# A nanobody against a bacterial 2Fe-2S ferredoxin

The binder covers an acidic, leucine-bearing helix and a neighbouring cysteine-rich stretch on its target, a bacterial 2Fe-2S ferredoxin. All structures and binding outcomes here are computed predictions, not measurements.

Target: MAKVTYITPSGNEVVVEDAIGNLMEIAREYDVEGIEGACSGCCSCATCHVRVKAEWLDKTGRATEAEQDLIDLESGTDERSRLSCQIEMSDELDGLVVEVAPF

Starting nanobody: QVQLQESGGGLVQAGGSLRLSCAASGTILENYPVGWYRQAPGKERELVAGILSYGRLRYADSVKSRFTISRDNAKNTVYLQMNSLKPEDTAVYYCAAYSVSPELKSYWGQGTQVTVSS

Folding the sequences together gives this model.
């Protein structure tokens, strides 16, 4: 089982032990601030956007072209930007920390 | 399946206006982010304007105040009103819509040529 920590826009941490599923699904289950349930997983309102620290990019992978285009449409971004619905938790990602992008 | 069709392009003199349309079939655009992009010969495609599902708007700095993006949900169409056109706006304009669930997909139209003469 793997642990993930979300750093919310207000600076709070939400720690999820034994995380299962993609980062958006997990965040909605635990009511993580900044990842809204109103989109029902569509990521169309920038509520799915997280930043992955550079040390994790090799393990999470980088955004595909289509993912990057959508992120660019919603907000200014850098290479750490991902849609949380595109990152599936696994034991390899145990200890992952992501920052929830502000709205 | 999902298809996007751009229309409204053409030849116009500098200072003129055009209204581009992006009509969708096979899906309902109301809940999708939609972007207008343009690509001039020899240049990279760039975002011109975007409209998100909750109505948030985004514009490139180069077109801010001159272009307006809007959505007509009854017609399942997104518009780009282009005013005060400049020769630098000459490009093929594309619309794209993005679906993230169940899988991330992008849908692109074939493009419409906008040519602005001086």
């Amino acid at each position: 089982m793997a642990k993930v920590t979300y750093i919310t826009p207000s600076g709070n941490e939400v720690v999820v032990e034994d995380a299962i599923g993609n980062l958006m699904e997990i965040a909605r289950e635990y009511d993580v601030e900044g990842i809204e349930g109103a989109c029902s997983g569509c990521c169309s309102c920038a509520t799915c956007h997280v930043r992955v620290k550079a040390e994790w990019l090799d393990k999470t992978g980088r955004a595909t072209e289509a993912e990057q285009d959508l992120i660019d449409l919603e907000s200014g971004t850098d290479e750490r930007s991902r849609l949380s619905c595109q990152i599936e938790m696994s034991d390899e990602l145990d200890g992952l920390v992501v920052e929830v992008a502000p709205f | 399946q999902v298809q996007l069709q751009e229309s409204g392009g053409g030849l116009v003199q500098a200072g003129g206006s055009l209204r581009l349309s992006c009509a969708a079939s096979g899906t309902i655009l109301e809940n999708y982010p939609v972007g207008w992009y343009r690509q001039a010969p020899g240049k990279e495609r760039e975002l011109v304007a975007g409209i998100l599902s909750y109505g948030r708007l985004r514009y490139a700095d180069s077109v801010k105040s001159r272009f307006t993006i809007s959505r007509d949900n009854a017609k399942n169409t997104v518009y780009l009103q282009m005013n005060s056109l400049k020769p630098e706006d000459t490009a093929v304009y594309y619309c794209a819509a993005y679906s993230v669930s169940p899988e991330l997909k992008s849908y692109w139209g074939q493009g419409t040529q906008v040519t602005v003469s001086s």

Numbering is sequential along each chain, not by an antibody scheme. Edited residues always belong to the binder, and each mutant is compared with its parent, the best design so far.

## CDR1 and the residues facing the helix

Problem 1. P33 rests on target S44 and L70, V34 grazes L73, and L104 meets A66, E67 and Q86. Does P33→L + V34→N + L104→F improve predicted recognition?

Solution. No, predicted recognition worsens greatly. No reliable binding arrangement emerges, so contacts cannot identify the responsible edit.

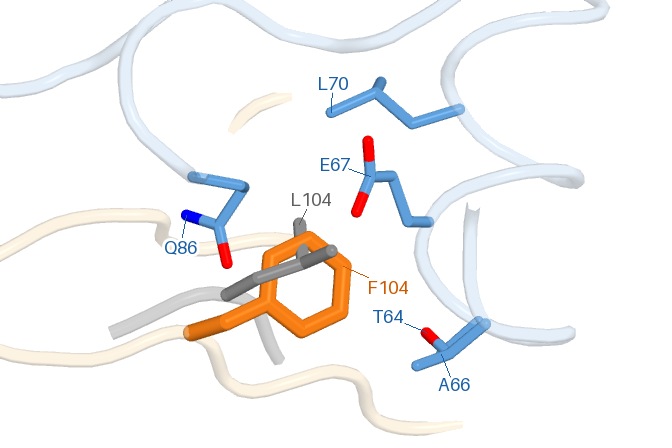
L104→F beside target A66, E67 and Q86, with the old side chain gray, the new orange and target residues blue. Here and below, any dashes link polar atoms that lie close in one sampled model; the text goes by what most predictions agree on, which may be fewer bonds.

Problem 2. L52 contacts target L73 and E74, Y98 covers D69, L70 and L73, and V100 meets C42 and C43. Does L52→W + Y98→W + V100→Q raise, lower or preserve modelled binding?

Solution. It roughly preserves modelled binding, and the parent stays. W52 additionally reaches target S44, C45, A46 and L70, and W98 hydrogen-bonds to the A66 backbone. Q100 makes little contact, perhaps offsetting these gains.

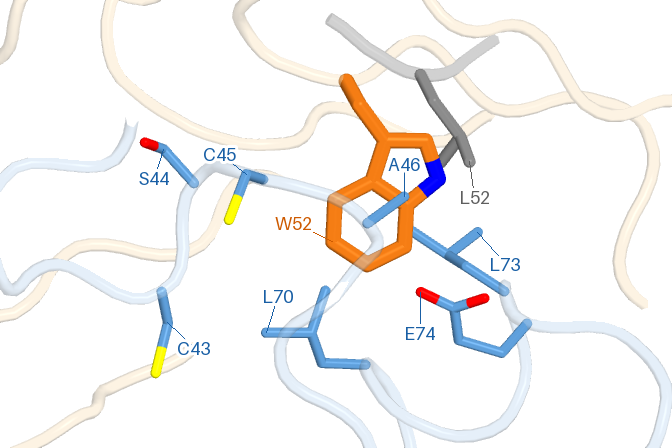
L52→W among target S44, C45, L73 and E74.

Problem 3. Y98 in CDR3 lies across target D69, L70 and L73. After Y98→F, is binding expected to be more or less avid?

Solution. Apparently neither: the prediction is about unchanged, and the edit is dropped. F98 keeps the same partners, suggesting that the ring matters more than the hydroxyl.

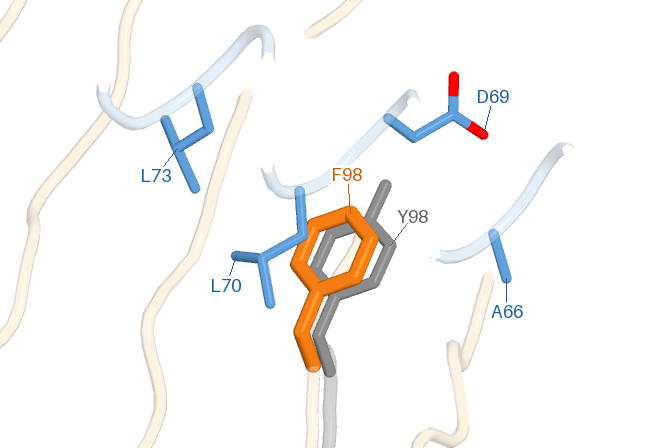
Y98→F against target D69, L70 and L73.

Problem 4. V34 in CDR1 only brushes target L73. Would V34→L strengthen the computed grip?

Solution. No, the computed grip weakens, and the binder's placement becomes uncertain. Contacts do not explain this; valine may support the binder's own fold.

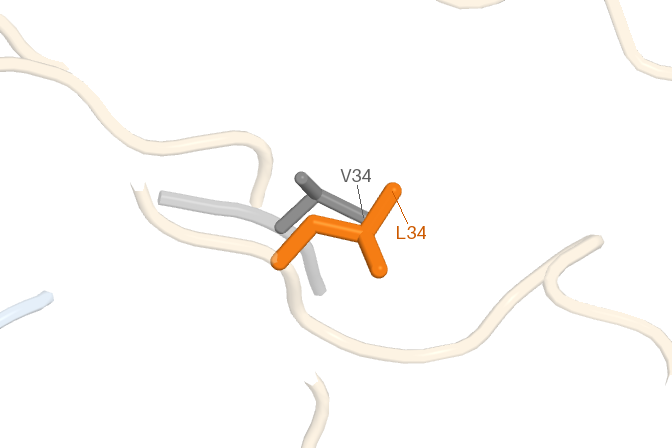
V34→L, with no target residue near enough to draw.

## CDR2 and the cysteine-rich stretch

Problem 5. P33 meets target S44 and L70, G35 skims L73, and Y54 rests on A38, C39 and C45. Does P33→L + G35→R + Y54→H confer better predicted recognition?

Solution. No, predicted recognition falls sharply, with no dependable complex. Larger residues at 33 and 35 may crowd the interface, though neither edit is tested alone.

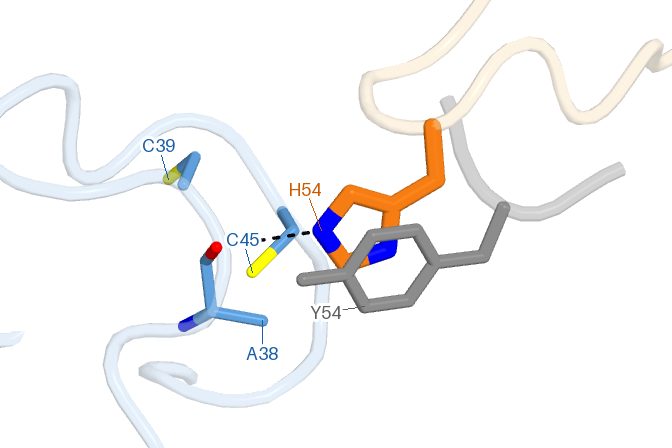
Y54→H near target A38, C39 and C45.

Problem 6. Y54 in CDR2 leans on target A38, C39 and C45. Does Y54→D raise, lower or preserve predicted binding?

Solution. It raises predicted binding, and this mutant becomes the parent. D54 merely grazes target T47, so added contact is not the explanation. A small, readily hydrated side chain may suit this spot better than a bulky ring.

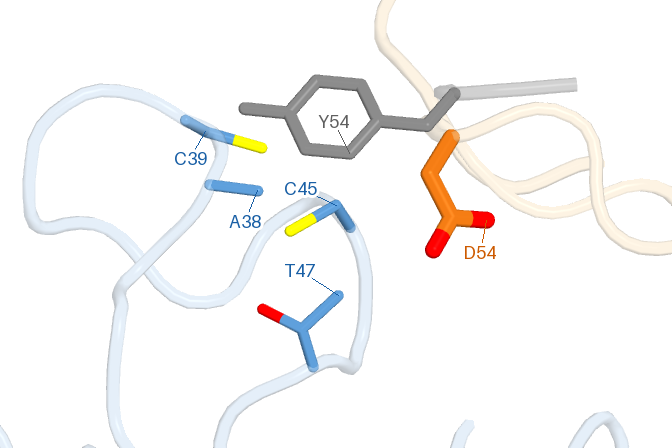
Y54→D near target A38, C39, C45 and T47.

Problem 7. L52 and R58 touch target L73, R58 hydrogen-bonds to the D72 backbone, and R56 forms a salt bridge with E74. After L52→Y + R56→I + R58→Q, is modelled binding more or less avid?

Solution. Far less avid, the modelling suggests, and no convincing fit appears. Removing two positive charges beside an acidic surface is a plausible cause.

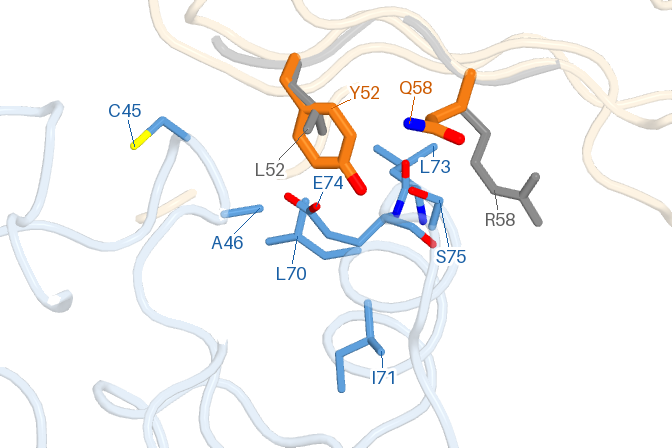
L52→Y + R58→Q overlaid on the parent's pose, near target L73 and E74.

## Where the loops meet

Problem 8. P33 contacts target S44 and L70, S53 hydrogen-bonds to the S44 backbone and touches C45, and V100 meets C43 and S44. Would P33→K + S53→T + V100→A tighten the predicted grip?

Solution. No, the predicted grip is much weaker, with no trustworthy placement. All three edits surround target S44 and may jointly spoil the fit there.

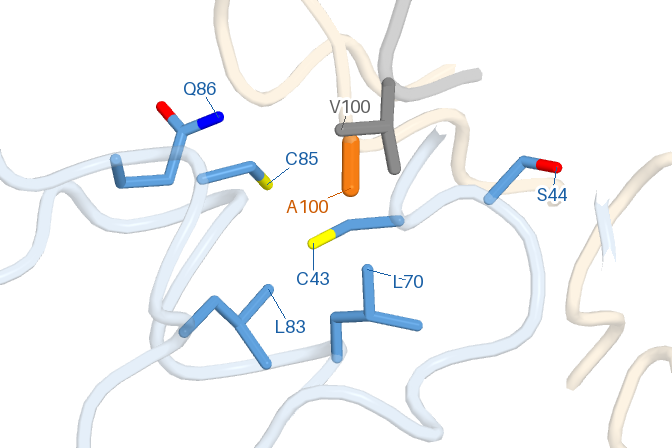
V100→A beside target C43, S44 and L70.

Problem 9. L52 touches target L73, Y98 hydrogen-bonds to D69 while covering L70 and L73, and V100 meets C43 and S44. Does L52→Y + Y98→K + V100→E improve computed recognition?

Solution. No, computed recognition is far worse, and the complex is unresolved. Burying charges where a ring and a valine sat is probably costly.

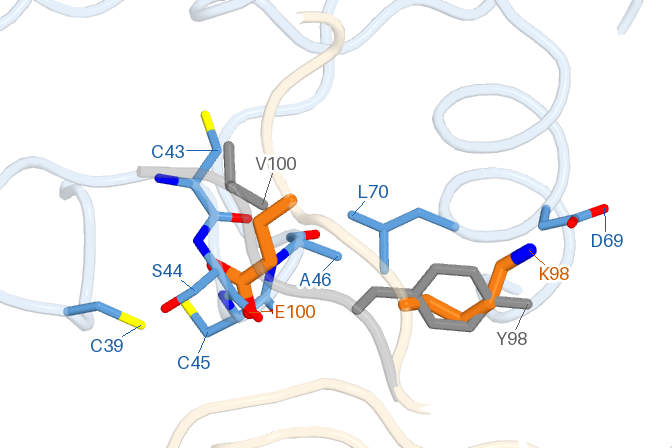
V100→E + Y98→K overlaid on the parent's pose, near target C43, S44, D69 and L70.

Problem 10. S53 bonds to the target's S44 backbone, Y98 engages D69, L70 and L73, and S106 brushes A66. Does S53→R + Y98→L + S106→V raise, lower or preserve expected binding?

Solution. It lowers expected binding. V106 settles against target A66, but R53 loses the hydrogen bond and L98 no longer reaches L73. These losses probably outweigh the gain.

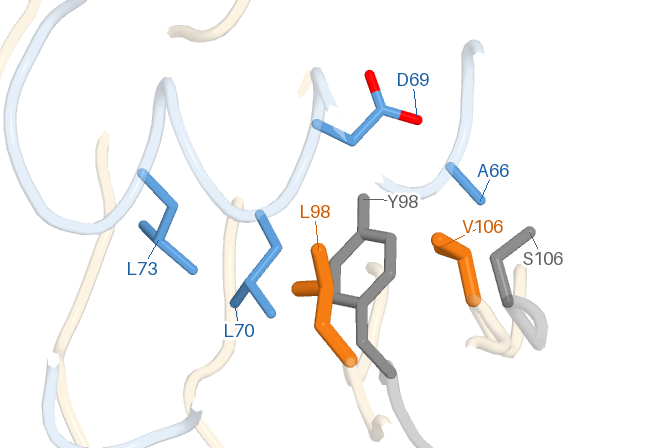
Y98→L + S106→V along target A66, D69, L70 and L73.

Problem 11. P33 meets target S44 and L70, R58 engages D72 and L73, and V100 touches C43 and S44. After P33→W + R58→Y + V100→S, is predicted binding more or less avid?

Solution. Much less avid, by prediction, with no credible arrangement. Every mutant replacing P33 fares this way, hinting that proline matters, although other edits always accompany it.

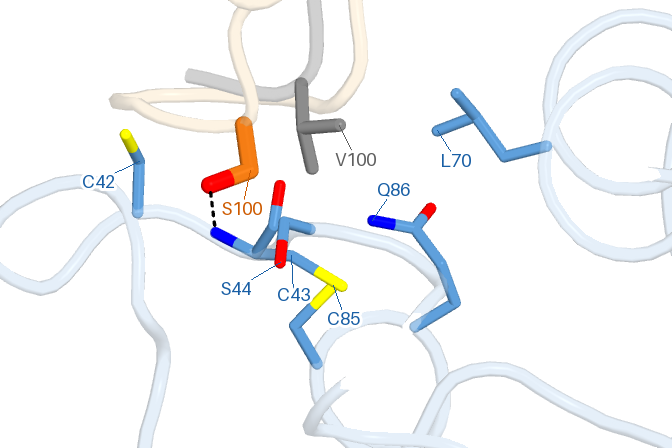
V100→S near target C42, C43 and S44.

## The CDR3 tip and the helix flanks

Problem 12. N31 skims target S44, P102 has no lasting partner, and L104 contacts A66, E67 and Q86. Would N31→Y + P102→R + L104→V strengthen the modelled grip?

Solution. Yes, the modelled grip strengthens, and all three edits carry forward. V104 keeps leucine's partners, Y31 and R102 make only glancing contact, and binder S101 gains a backbone hydrogen bond to target Q86. The edits may let CDR3 settle differently.

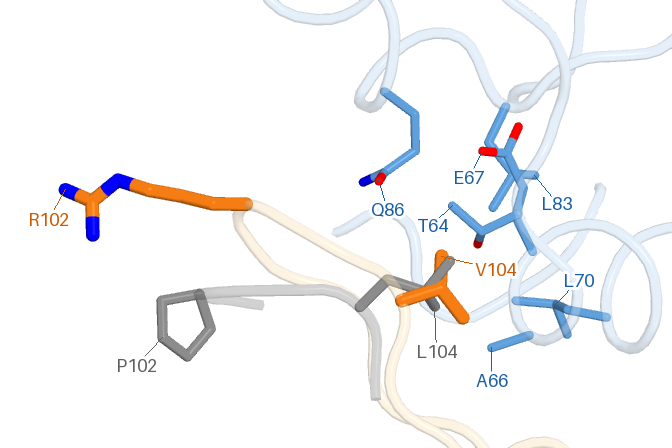
L104→V + P102→R near target A66, E67 and Q86.

Problem 13. R102 and E103 graze target Q86, while V104 rests on A66, E67 and Q86. Does R102→P + E103→P + V104→L improve predicted recognition?

Solution. No, predicted recognition worsens. L104 adds target L70, but binder S101 loses its bond to Q86 and Y98 loses L73. Undoing two of the preceding edits may undo their favourable loop shape.

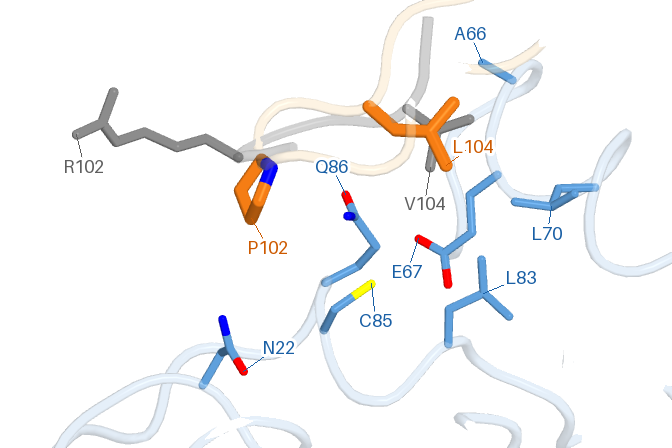
V104→L + R102→P near target A66, L70 and Q86.

Problem 14. V34 brushes target L73, S53 now only skims S44 and C45, and R56 pairs with E74. Does V34→M + S53→Q + R56→V raise, lower or preserve computed binding?

Solution. It lowers computed binding. M34 and V56 find no stable partners, and Q53 scarcely reaches the cysteine-rich stretch. The lost salt bridge is a likely contributor, as is disturbing position 34.

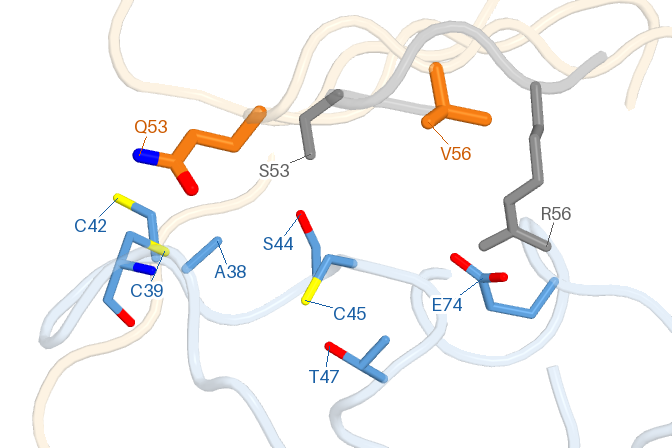
S53→Q + R56→V near target C39, S44 and E74.

Problem 15. L52 and R58 contact target L73, R58 bonds to the D72 backbone, and E103 grazes Q86. After L52→F + R58→N + E103→P, is binding expected to be more or less avid?

Solution. More avid, the prediction suggests, and this becomes the parent. F52 spreads over target C45, A46, L73 and E74, N58 hydrogen-bonds to the L73 backbone, and binder R102 gains a salt bridge to target E88. Broader packing and one less negative charge may both help.

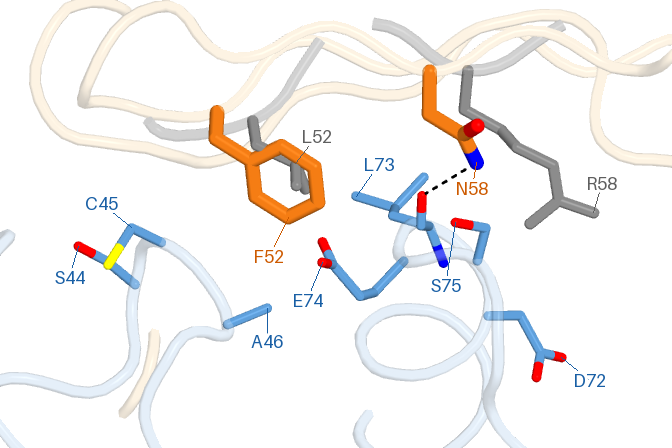
L52→F + R58→N around target C45, A46, L73 and E74.

Problem 16. Y98 covers target D69, L70 and L73, S99 has no regular partner, and the S101 backbone bonds to Q86. Would Y98→F + S99→E + S101→L strengthen the predicted grip?

Solution. Yes, predicted binding strengthens, and the edits are kept. Their own contacts are unchanged, and binder D54 loses contact with target C45. However, framework Y37 gains target L73 and a hydrogen bond to the D69 backbone, and framework W108 meets D69. Y98→F alone brings similar gains without benefit, so contacts leave the improvement unexplained.

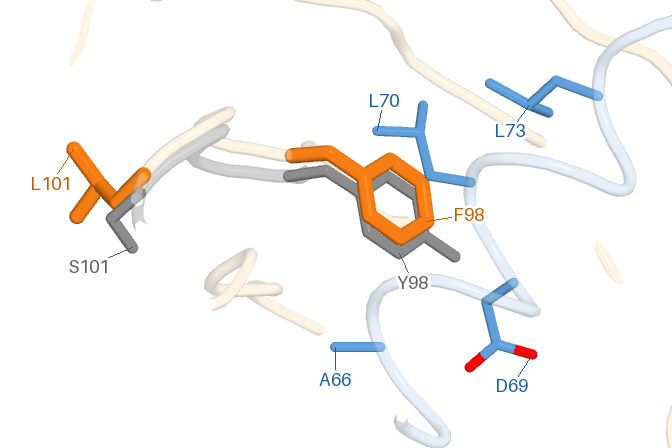
Y98→F + S101→L, with target A66, D69, L70 and L73.

## The whole interface

Mutant 16 is the best overall, predicted to bind far better than the start. It carries N31→Y + L52→F + Y54→D + R58→N + Y98→F + S99→E + S101→L + P102→R + E103→P + L104→V.

Final nanobody: QVQLQESGGGLVQAGGSLRLSCAASGTILEYYPVGWYRQAPGKERELVAGIFSDGRLNYADSVKSRFTISRDNAKNTVYLQMNSLKPEDTAVYYCAAFEVLRPVKSYWGQGTQVTVSS

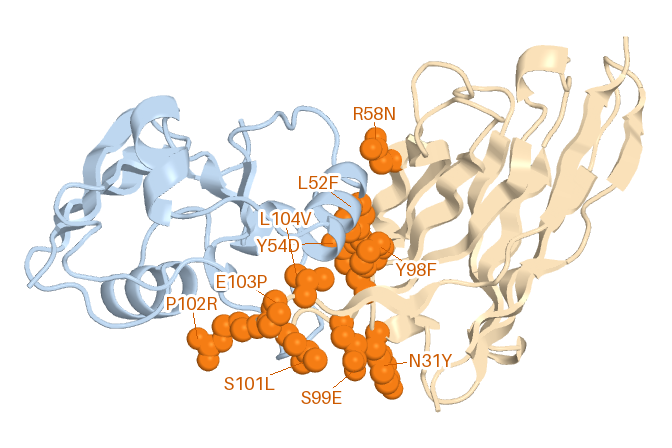
The final complex, with the target pale blue, the binder pale orange and side chains changed from the start as orange spheres.

The predictions favour nonpolar cover for target L70 and L73: aromatic rings at binder positions 52 and 98, supported by P33, Y37, L47 and V104, with V100 against target C43. Around this patch, they favour arginines facing target acids: R45 with E65 and D69, R56 with E74, and R102 with E25 and E88. Hydrogen bonds from binder N58 to the target's L73 backbone, and from the CDR3 backbone to target Q86, complete the modelled interface. Aspartate in place of tyrosine at binder position 54 is the only gain shown in isolation.

The predictions disfavour leucine at binder position 34. Less certainly, because the edits come in groups, they argue against replacing P33 or R56, losing the ring at 98, and putting a tiny or charged residue at 100.